User: The target is an ASCH domain-containing protein from metagenomes.
Target sequence: MRIIGFSKKWEKFNNVEFTTFRFPRKDRDWSADEEVQVVLKPRSKEREPLGVARIIHKETLAIRDISKYEAVLDGFANCLDMWLWLGKPKQDKLINKLTLRWLF
Starting antibody Fv, numbered sequentially along each chain: VH: DVQLQESGPSLVKPSQTLSLTCSVTGDSITNNFWSWIRKFPGNRLEYMGYVYYDGETYYNPSLKSRISITRDTSKNQYYLDLNSVTTEDTATYYCANGRLEYWGQGTLVTVSA VL: DIVLTQSPATLSVTPGNSVSLSCRASQSVGQYLHWYQQKSHESPRLLIKFASQLLSGIPSRFSGSGSGTDFTLSINSVETEDFGMYFCQQGLSNPRTFGGGTKLEIK

In silico complex, binder last:
Amino acid sequence: MRIIGFSKKWEKFNNVEFTTFRFPRKDRDWSADEEVQVVLKPRSKEREPLGVARIIHKETLAIRDISKYEAVLDGFANCLDMWLWLGKPKQDKLINKLTLRWLF
Amino acid sequence: DVQLQESGPSLVKPSQTLSLTCSVTGDSITNNFWSWIRKFPGNRLEYMGYVYYDGETYYNPSLKSRISITRDTSKNQYYLDLNSVTTEDTATYYCANGRLEYWGQGTLVTVSA
Amino acid sequence: DIVLTQSPATLSVTPGNSVSLSCRASQSVGQYLHWYQQKSHESPRLLIKFASQLLSGIPSRFSGSGSGTDFTLSINSVETEDFGMYFCQQGLSNPRTFGGGTKLEIK
């Protein structure tokens, strides 16, 4: 069971479902129906498990196509704050919007 | 504060269906997923299953096709049906949120002729 | 199913003394091990999640440790309100399973 890591304890974790935006992985990208461990700061001494979730949806889109609504649901005030958080990616770069559903 | 309360019969005869209701107050059941757990005589706890707001379920394989968990969002309730009960189904039944963070007070159901 | 074995089955302690309760898993559950307290005629109360994370409102005399297969719940300076049943529960895989419990009672 792979680990999907977060660097911040987001308010969205209190929802039964939540999103995360992840650039495609070159080795083994995330898949719909995959169960994952959700872990805060997985590579640090401050490591904190948050639960087990299932990826119930994966949508690939360009950075320019992320809506304000999606950015707010993901925990940002607006698209600009999300873009800065993502490291200022080019607008045509592809990203996966993952929807996770808590299991445990 | 979210509160959960189990209700239903305290006595059920063998071969009948055990039917319980969990009433949720203080939040909408559409904001979570919801579990049933039972505690047998002798303090053994068994996780029975869950239902999501959209009707998706998980059932413990130990219960096979005897179990059904459903919900009614208009009543803010979710339900347990356990078919073909035997005396071995005598237990205290608990409802809880899906991640088992808060529980109802439990209801004892005795299966006896 | 992942079997959780709790020991001892009963632990007698004089208030003011410290105790440790053991939970062992039949296979690794990582840190996905939770501890519940259940007093007579009450519902289970979550004390510790993910092996060591104390829930808000739980007294600091409670602590948890361990990972993988061996887990410990510690109570420093037991108080009279602490007597009751303690269950561990694994949350890594379905079906979720519970230990058989440890009864903490007055000596």

Reply: All structures and binding outcomes here come from computational prediction, not from measurement.

User: What does VH Y52V do?

Reply: It is predicted to diminish binding sharply. In CDR-H2, Tyr52 rests against target Val16 and Arg101 and hydrogen-bonds to the backbone of target Trp102. Valine is short, has no hydroxyl and reaches only Arg101. VH Phe33 also loses contact with target Val16, and VH Tyr53 its packing against Glu17, suggesting that Tyr52 helps seat its neighbours. The starting design remains the running best.

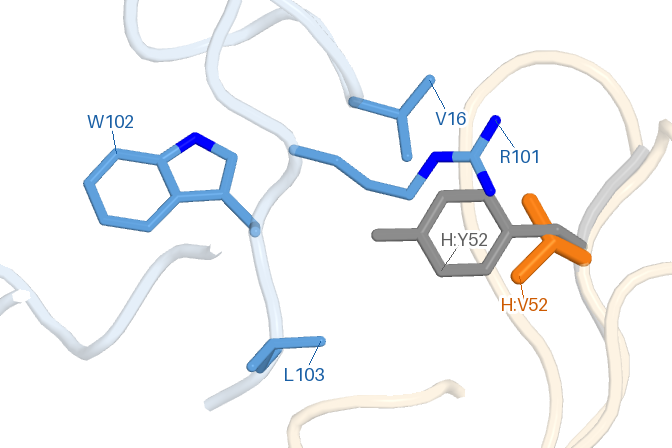
VH Y52V, with the old side chain gray, the new one orange, and target Val16, Arg101, Trp102 and Leu103 blue. Only one of the repeated predictions is pictured each time, with dashes for its possible hydrogen bonds; the discussion ignores those that don't recur across predictions.

User: What about VH N31R?

Reply: This variant comes out ahead in the prediction and becomes the running best. Asparagine and arginine alike only graze target Val16 from this CDR-H1 position, so the contacts don't explain the gain.

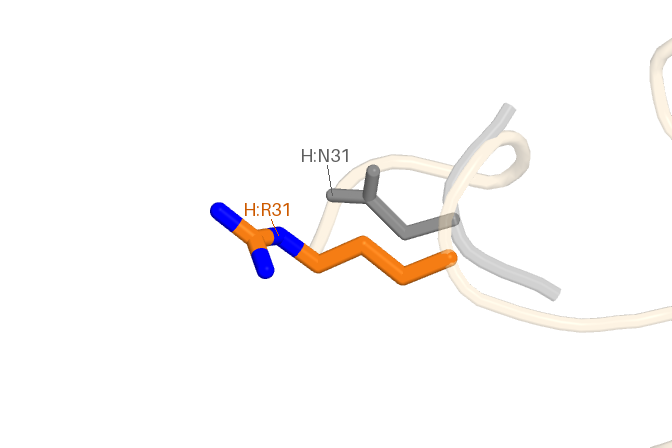
VH N31R, with no target residue near enough to be drawn.

User: With VH Arg31 carried forward, how does VL Y32L fare?

Reply: Predicted affinity falls. Tyr32, in CDR-L1, hydrogen-bonds to target Gln37 and lies across Gln37, Pro49, Gly51 and Val52. Leucine touches only Gln37 and cannot make the hydrogen bond. This patch of target strands seems to suit a broad, flat ring with a polar tip, so the tyrosine stays.

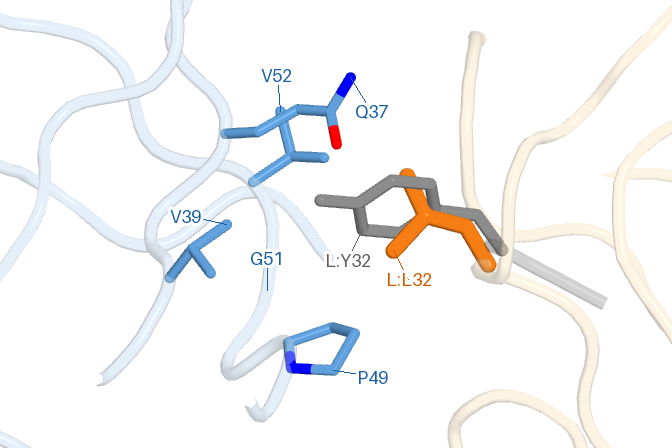
VL Y32L beside target Gln37, Val39, Pro49, Gly51 and Val52.

User: And VH F33P?

Reply: Predicted binding is essentially unchanged. Phe33, in CDR-H1, sits against target Val16, Trp102 and Leu103, which proline merely brushes. VH Tyr53 loses its packing against target Glu17, and VH Arg99 loses contact with target Trp102 and its bond to the Phe104 backbone. Meanwhile, VL Tyr32 gains a hydrogen bond to the backbone of target Gly51. That may compensate in part, but the ring appears less important than its contacts suggest. The running best keeps Phe33.

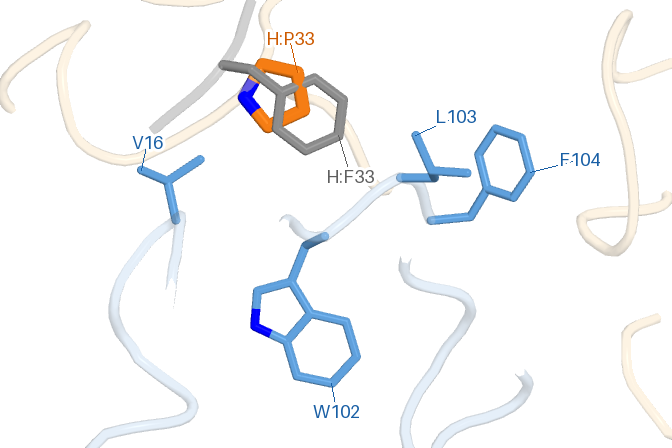
VH F33P near target Val16, Trp102, Leu103 and Phe104.

User: What happens with VH R99G?

Reply: The variant comes out far behind in the prediction. From CDR-H3, Arg99 hydrogen-bonds to the backbones of target Leu50 and Phe104 while leaning on the rings of Trp102 and Phe104. With glycine, the antibody can no longer be placed reliably on the target. Removing the side chain probably removes a link between separate stretches of the target chain, and it is not carried forward.

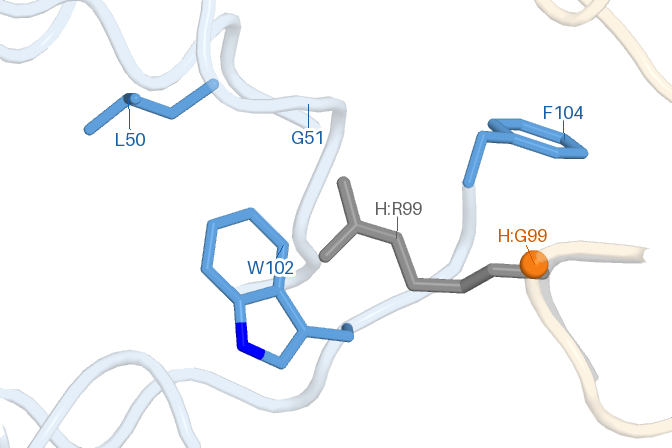
VH R99G overlaid on the earlier design's pose, with target Leu50, Gly51, Trp102 and Phe104.

User: How about VL Y32R?

Reply: Predicted affinity falls steeply, and the mutation is dropped. No dependable binding arrangement emerges, so arginine's contacts are unknown. It could in principle hydrogen-bond to target Gln37, but a flexible, charged chain is probably a poor substitute for a ring lying over Pro49, Gly51 and Val52.

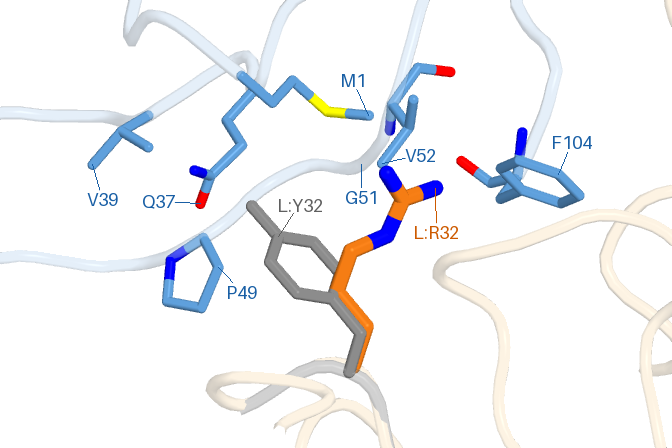
VL Y32R overlaid on the earlier design's pose, with target Met1, Gln37, Val39, Pro49, Gly51, Val52 and Phe104.

User: What is the effect of VH Y53F?

Reply: It is predicted to diminish binding. Phenylalanine at this CDR-H2 position still lies against target Val16 and Glu17, but lacks the hydroxyl that hydrogen-bonds to Glu17. Since the packing survives, the likely cost is leaving that acidic side chain without its polar partner. Tyr53 is retained.

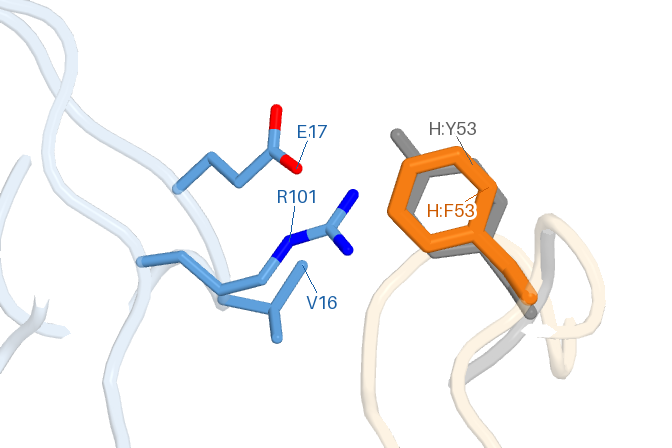
VH Y53F alongside target Val16, Glu17 and Arg101.

User: And VH R99L?

Reply: The prediction puts it well behind the running best, by a large margin. Leucine keeps contact with target Phe104, but loses Trp102 and the hydrogen bonds to the Leu50 and Phe104 backbones. Together with glycine, this suggests that the site needs arginine's reach and hydrogen-bond donors, which hydrophobic bulk cannot replace.

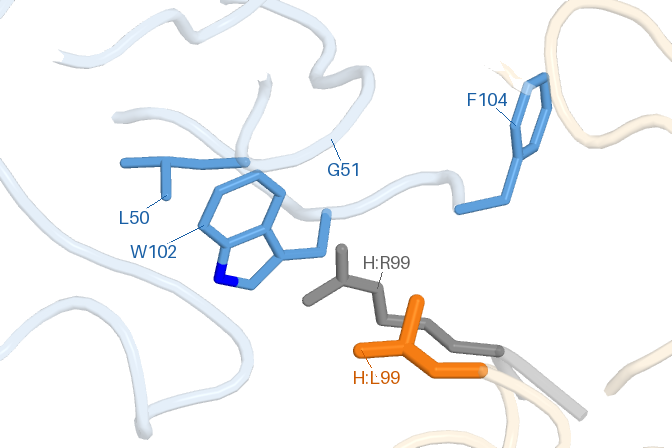
VH R99L among target Leu50, Gly51, Trp102 and Phe104.

User: What does VH Y52Q give?

Reply: A large fall in predicted affinity, so Tyr52 stays. The modelled complex is too uncertain to assign contacts. Glutamine can form hydrogen bonds, but presumably cannot reproduce a rigid ring that meets target Val16 and Arg101 while holding a hydroxyl at the Trp102 backbone.

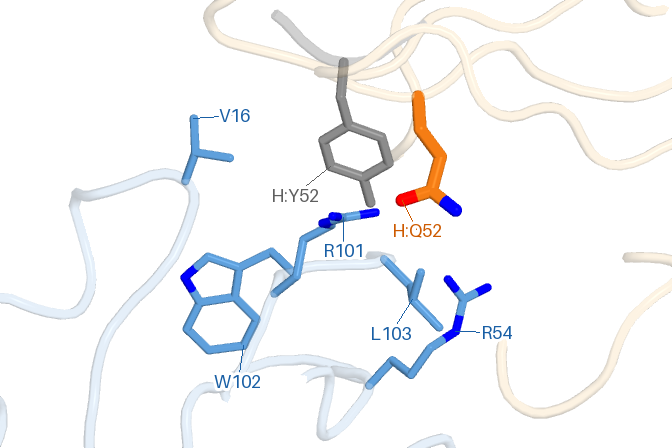
VH Y52Q with target Val16, Arg54, Arg101, Trp102 and Leu103.

User: How does VL Y32N compare?

Reply: It comes out behind in the prediction and is set aside. Asparagine preserves the hydrogen bond to target Gln37 but gives up the ring's packing. Elsewhere, VL Gln31 gains a hydrogen bond to target Arg47, and VL Leu92 settles against target Gln37, yet these do not make up the difference. Covering Pro49, Gly51 and Val52 therefore seems an important part of tyrosine's role.

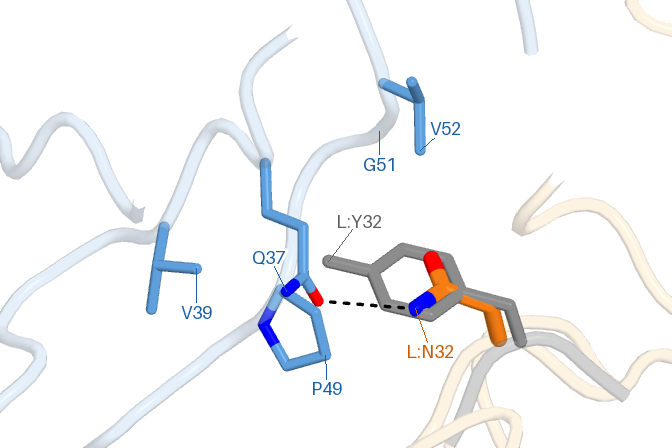
VL Y32N beside target Gln37, Val39, Pro49, Gly51 and Val52.

User: What about VH Y52S?

Reply: Serine is predicted to diminish binding greatly, and is not kept. The antibody's position on the target becomes uncertain. Serine does have a hydroxyl, but so close to its own main chain that it probably cannot reach target Trp102, and it has no ring to offer Val16 and Arg101.

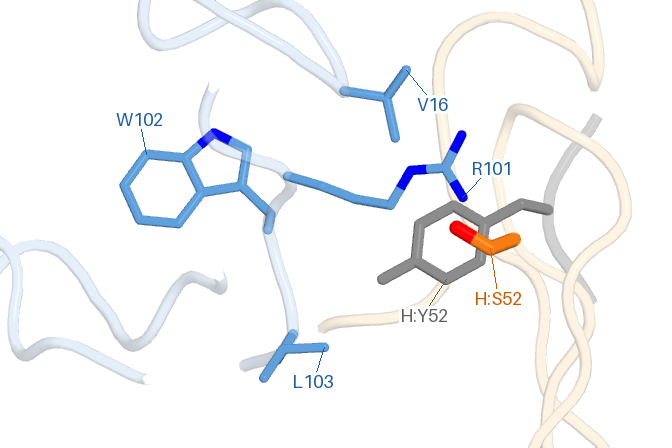
VH Y52S overlaid on the earlier design's pose, with target Val16, Arg101, Trp102 and Leu103.

User: What happens with VL Q31E?

Reply: It is predicted to boost binding. Gln31, in CDR-L1, rests against target Pro49. Glutamate has nearly the same shape and keeps that contact, while its negative charge makes a salt bridge with Arg47 in a target loop. Adding a charge pair without sacrificing fit is the likely benefit. The running best now carries VH N31R and VL Q31E.

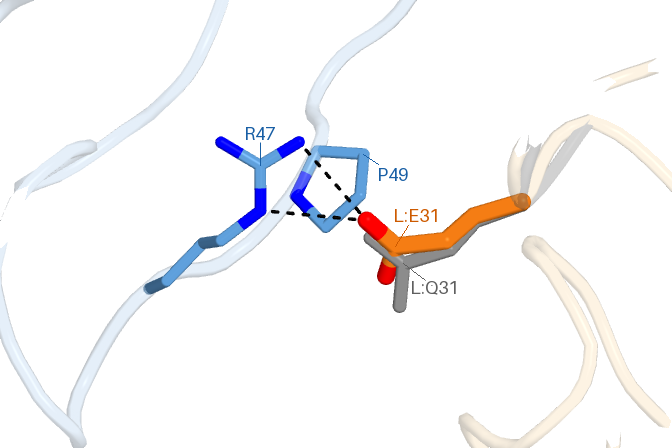
VL Q31E with target Arg47 and Pro49.

User: On that background, what does VL G91S do?

Reply: Predicted affinity falls, so Gly91 stays. This CDR-L3 glycine only skims target Val52 and Phe104, whereas serine presses against Phe104. The added contact does not itself explain the loss. A polar hydroxyl may be unwelcome beside that ring, or the loop may need glycine's backbone freedom.

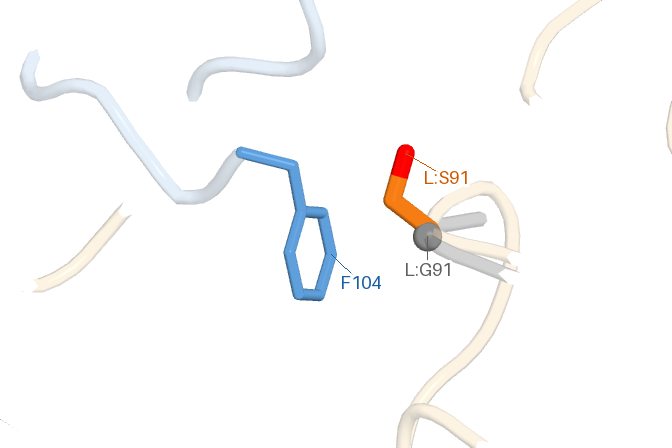
VL G91S next to target Phe104.

User: And VH Y52R?

Reply: This variant lands far behind in the prediction and is dropped. It yields no trustworthy placement on the target. Arginine gives up the tyrosine ring and would bring a positive charge near target Arg101, so both poor fit and repulsion could contribute.

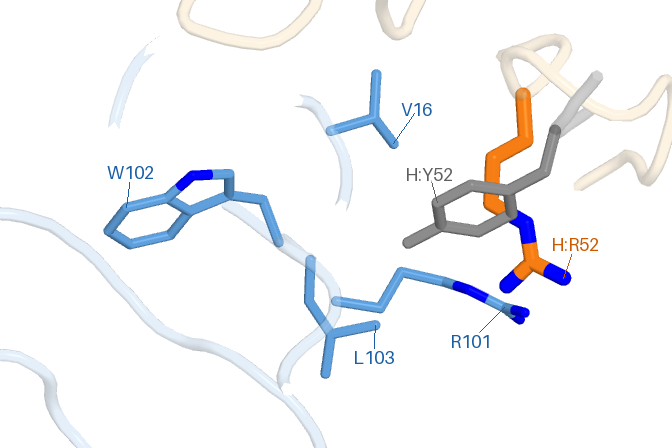
VH Y52R near target Val16, Arg101, Trp102 and Leu103.

User: How does VH Y52W fare?

Reply: Predicted affinity falls sharply, leaving the running best as it is. Tryptophan contacts target Val16, Arg101 and Trp102, but lacks tyrosine's hydrogen bond to the Trp102 backbone. Target Val16 also gains contact with VH Asn32 and loses it with VH Phe33, hinting that the larger ring shifts the local fit. Aromatic character alone seems insufficient: all the replacements point to a need for tyrosine's particular shape and hydroxyl position.

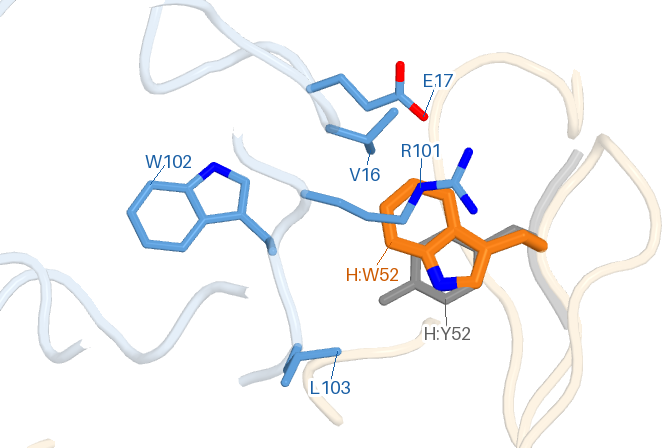
VH Y52W with target Val16, Glu17, Arg101, Trp102 and Leu103.

User: What about VH F33Y?

Reply: It comes out about level in the prediction. Tyrosine keeps the contacts with target Val16, Trp102 and Leu103 and adds a hydrogen bond to the Leu103 backbone. That bond may simply repay the cost of taking the hydroxyl out of water. As with proline, the position looks tolerant, and Phe33 is kept.

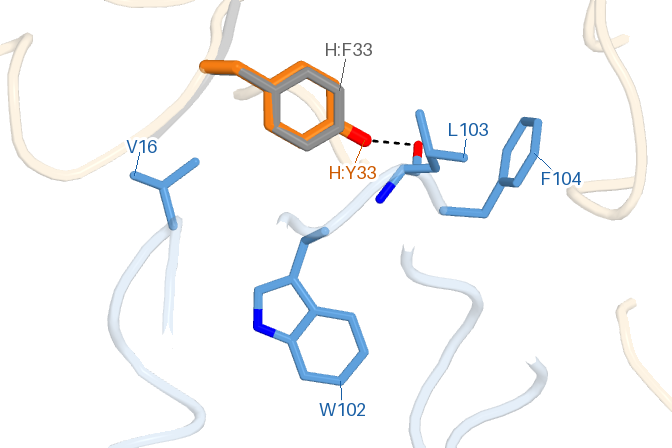
VH F33Y against target Val16, Trp102, Leu103 and Phe104.

User: Which design is best overall?

Reply: The one combining VH N31R and VL Q31E, which comes out far ahead of the start in the prediction and has a confidently modelled interface. In that complex, the backbone of VH Arg31 hydrogen-bonds to the backbone of target Val16, though this does not explain a preference for arginine's side chain.
Final sequence: VH: DVQLQESGPSLVKPSQTLSLTCSVTGDSITRNFWSWIRKFPGNRLEYMGYVYYDGETYYNPSLKSRISITRDTSKNQYYLDLNSVTTEDTATYYCANGRLEYWGQGTLVTVSA VL: DIVLTQSPATLSVTPGNSVSLSCRASQSVGEYLHWYQQKSHESPRLLIKFASQLLSGIPSRFSGSGSGTDFTLSINSVETEDFGMYFCQQGLSNPRTFGGGTKLEIK

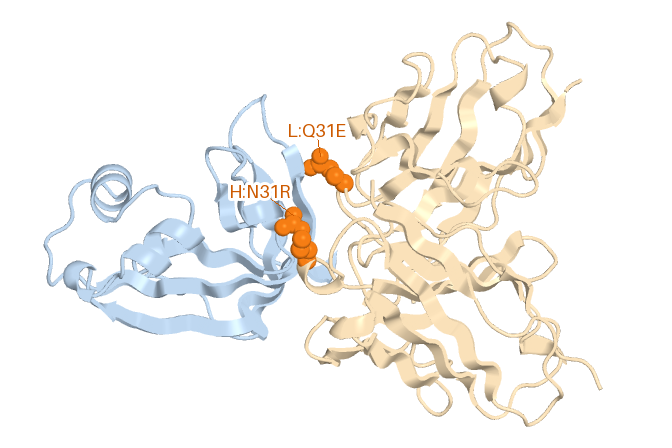
The whole final complex, with the target pale blue, the binder pale orange and the side chains that differ from the start as orange spheres.

User: So what does this target want from a binder?

Reply: The predictions favor tyrosine at VH 52, arginine at VH 99 and tyrosine at VL 32, each combining packing with hydrogen bonds. VH Tyr52 and Arg99 engage the backbone of the target's C-terminal strand, with Arg99 also reaching Leu50, while VL Tyr32 covers the patch from Gln37 to Val52. Tyrosine is also preferred to phenylalanine at VH 53, although its hydrogen bond to target Glu17 is absent from the final model.

Around these, the predictions favor glutamate at VL 31, opposite target Arg47, and arginine at VH 31, for unclear reasons. VH Asp54 pairs with target Arg101, VH Glu56 with target Arg54 and Arg101, and VL Phe50 lies over target Pro49 to Gly51, but those positions are untested. VH 33 tolerates proline or tyrosine without gain.

The changes to avoid are serine at VL 91 and substitutes at VH 52, VH 99 or VL 32 that supply only bulk or only polarity.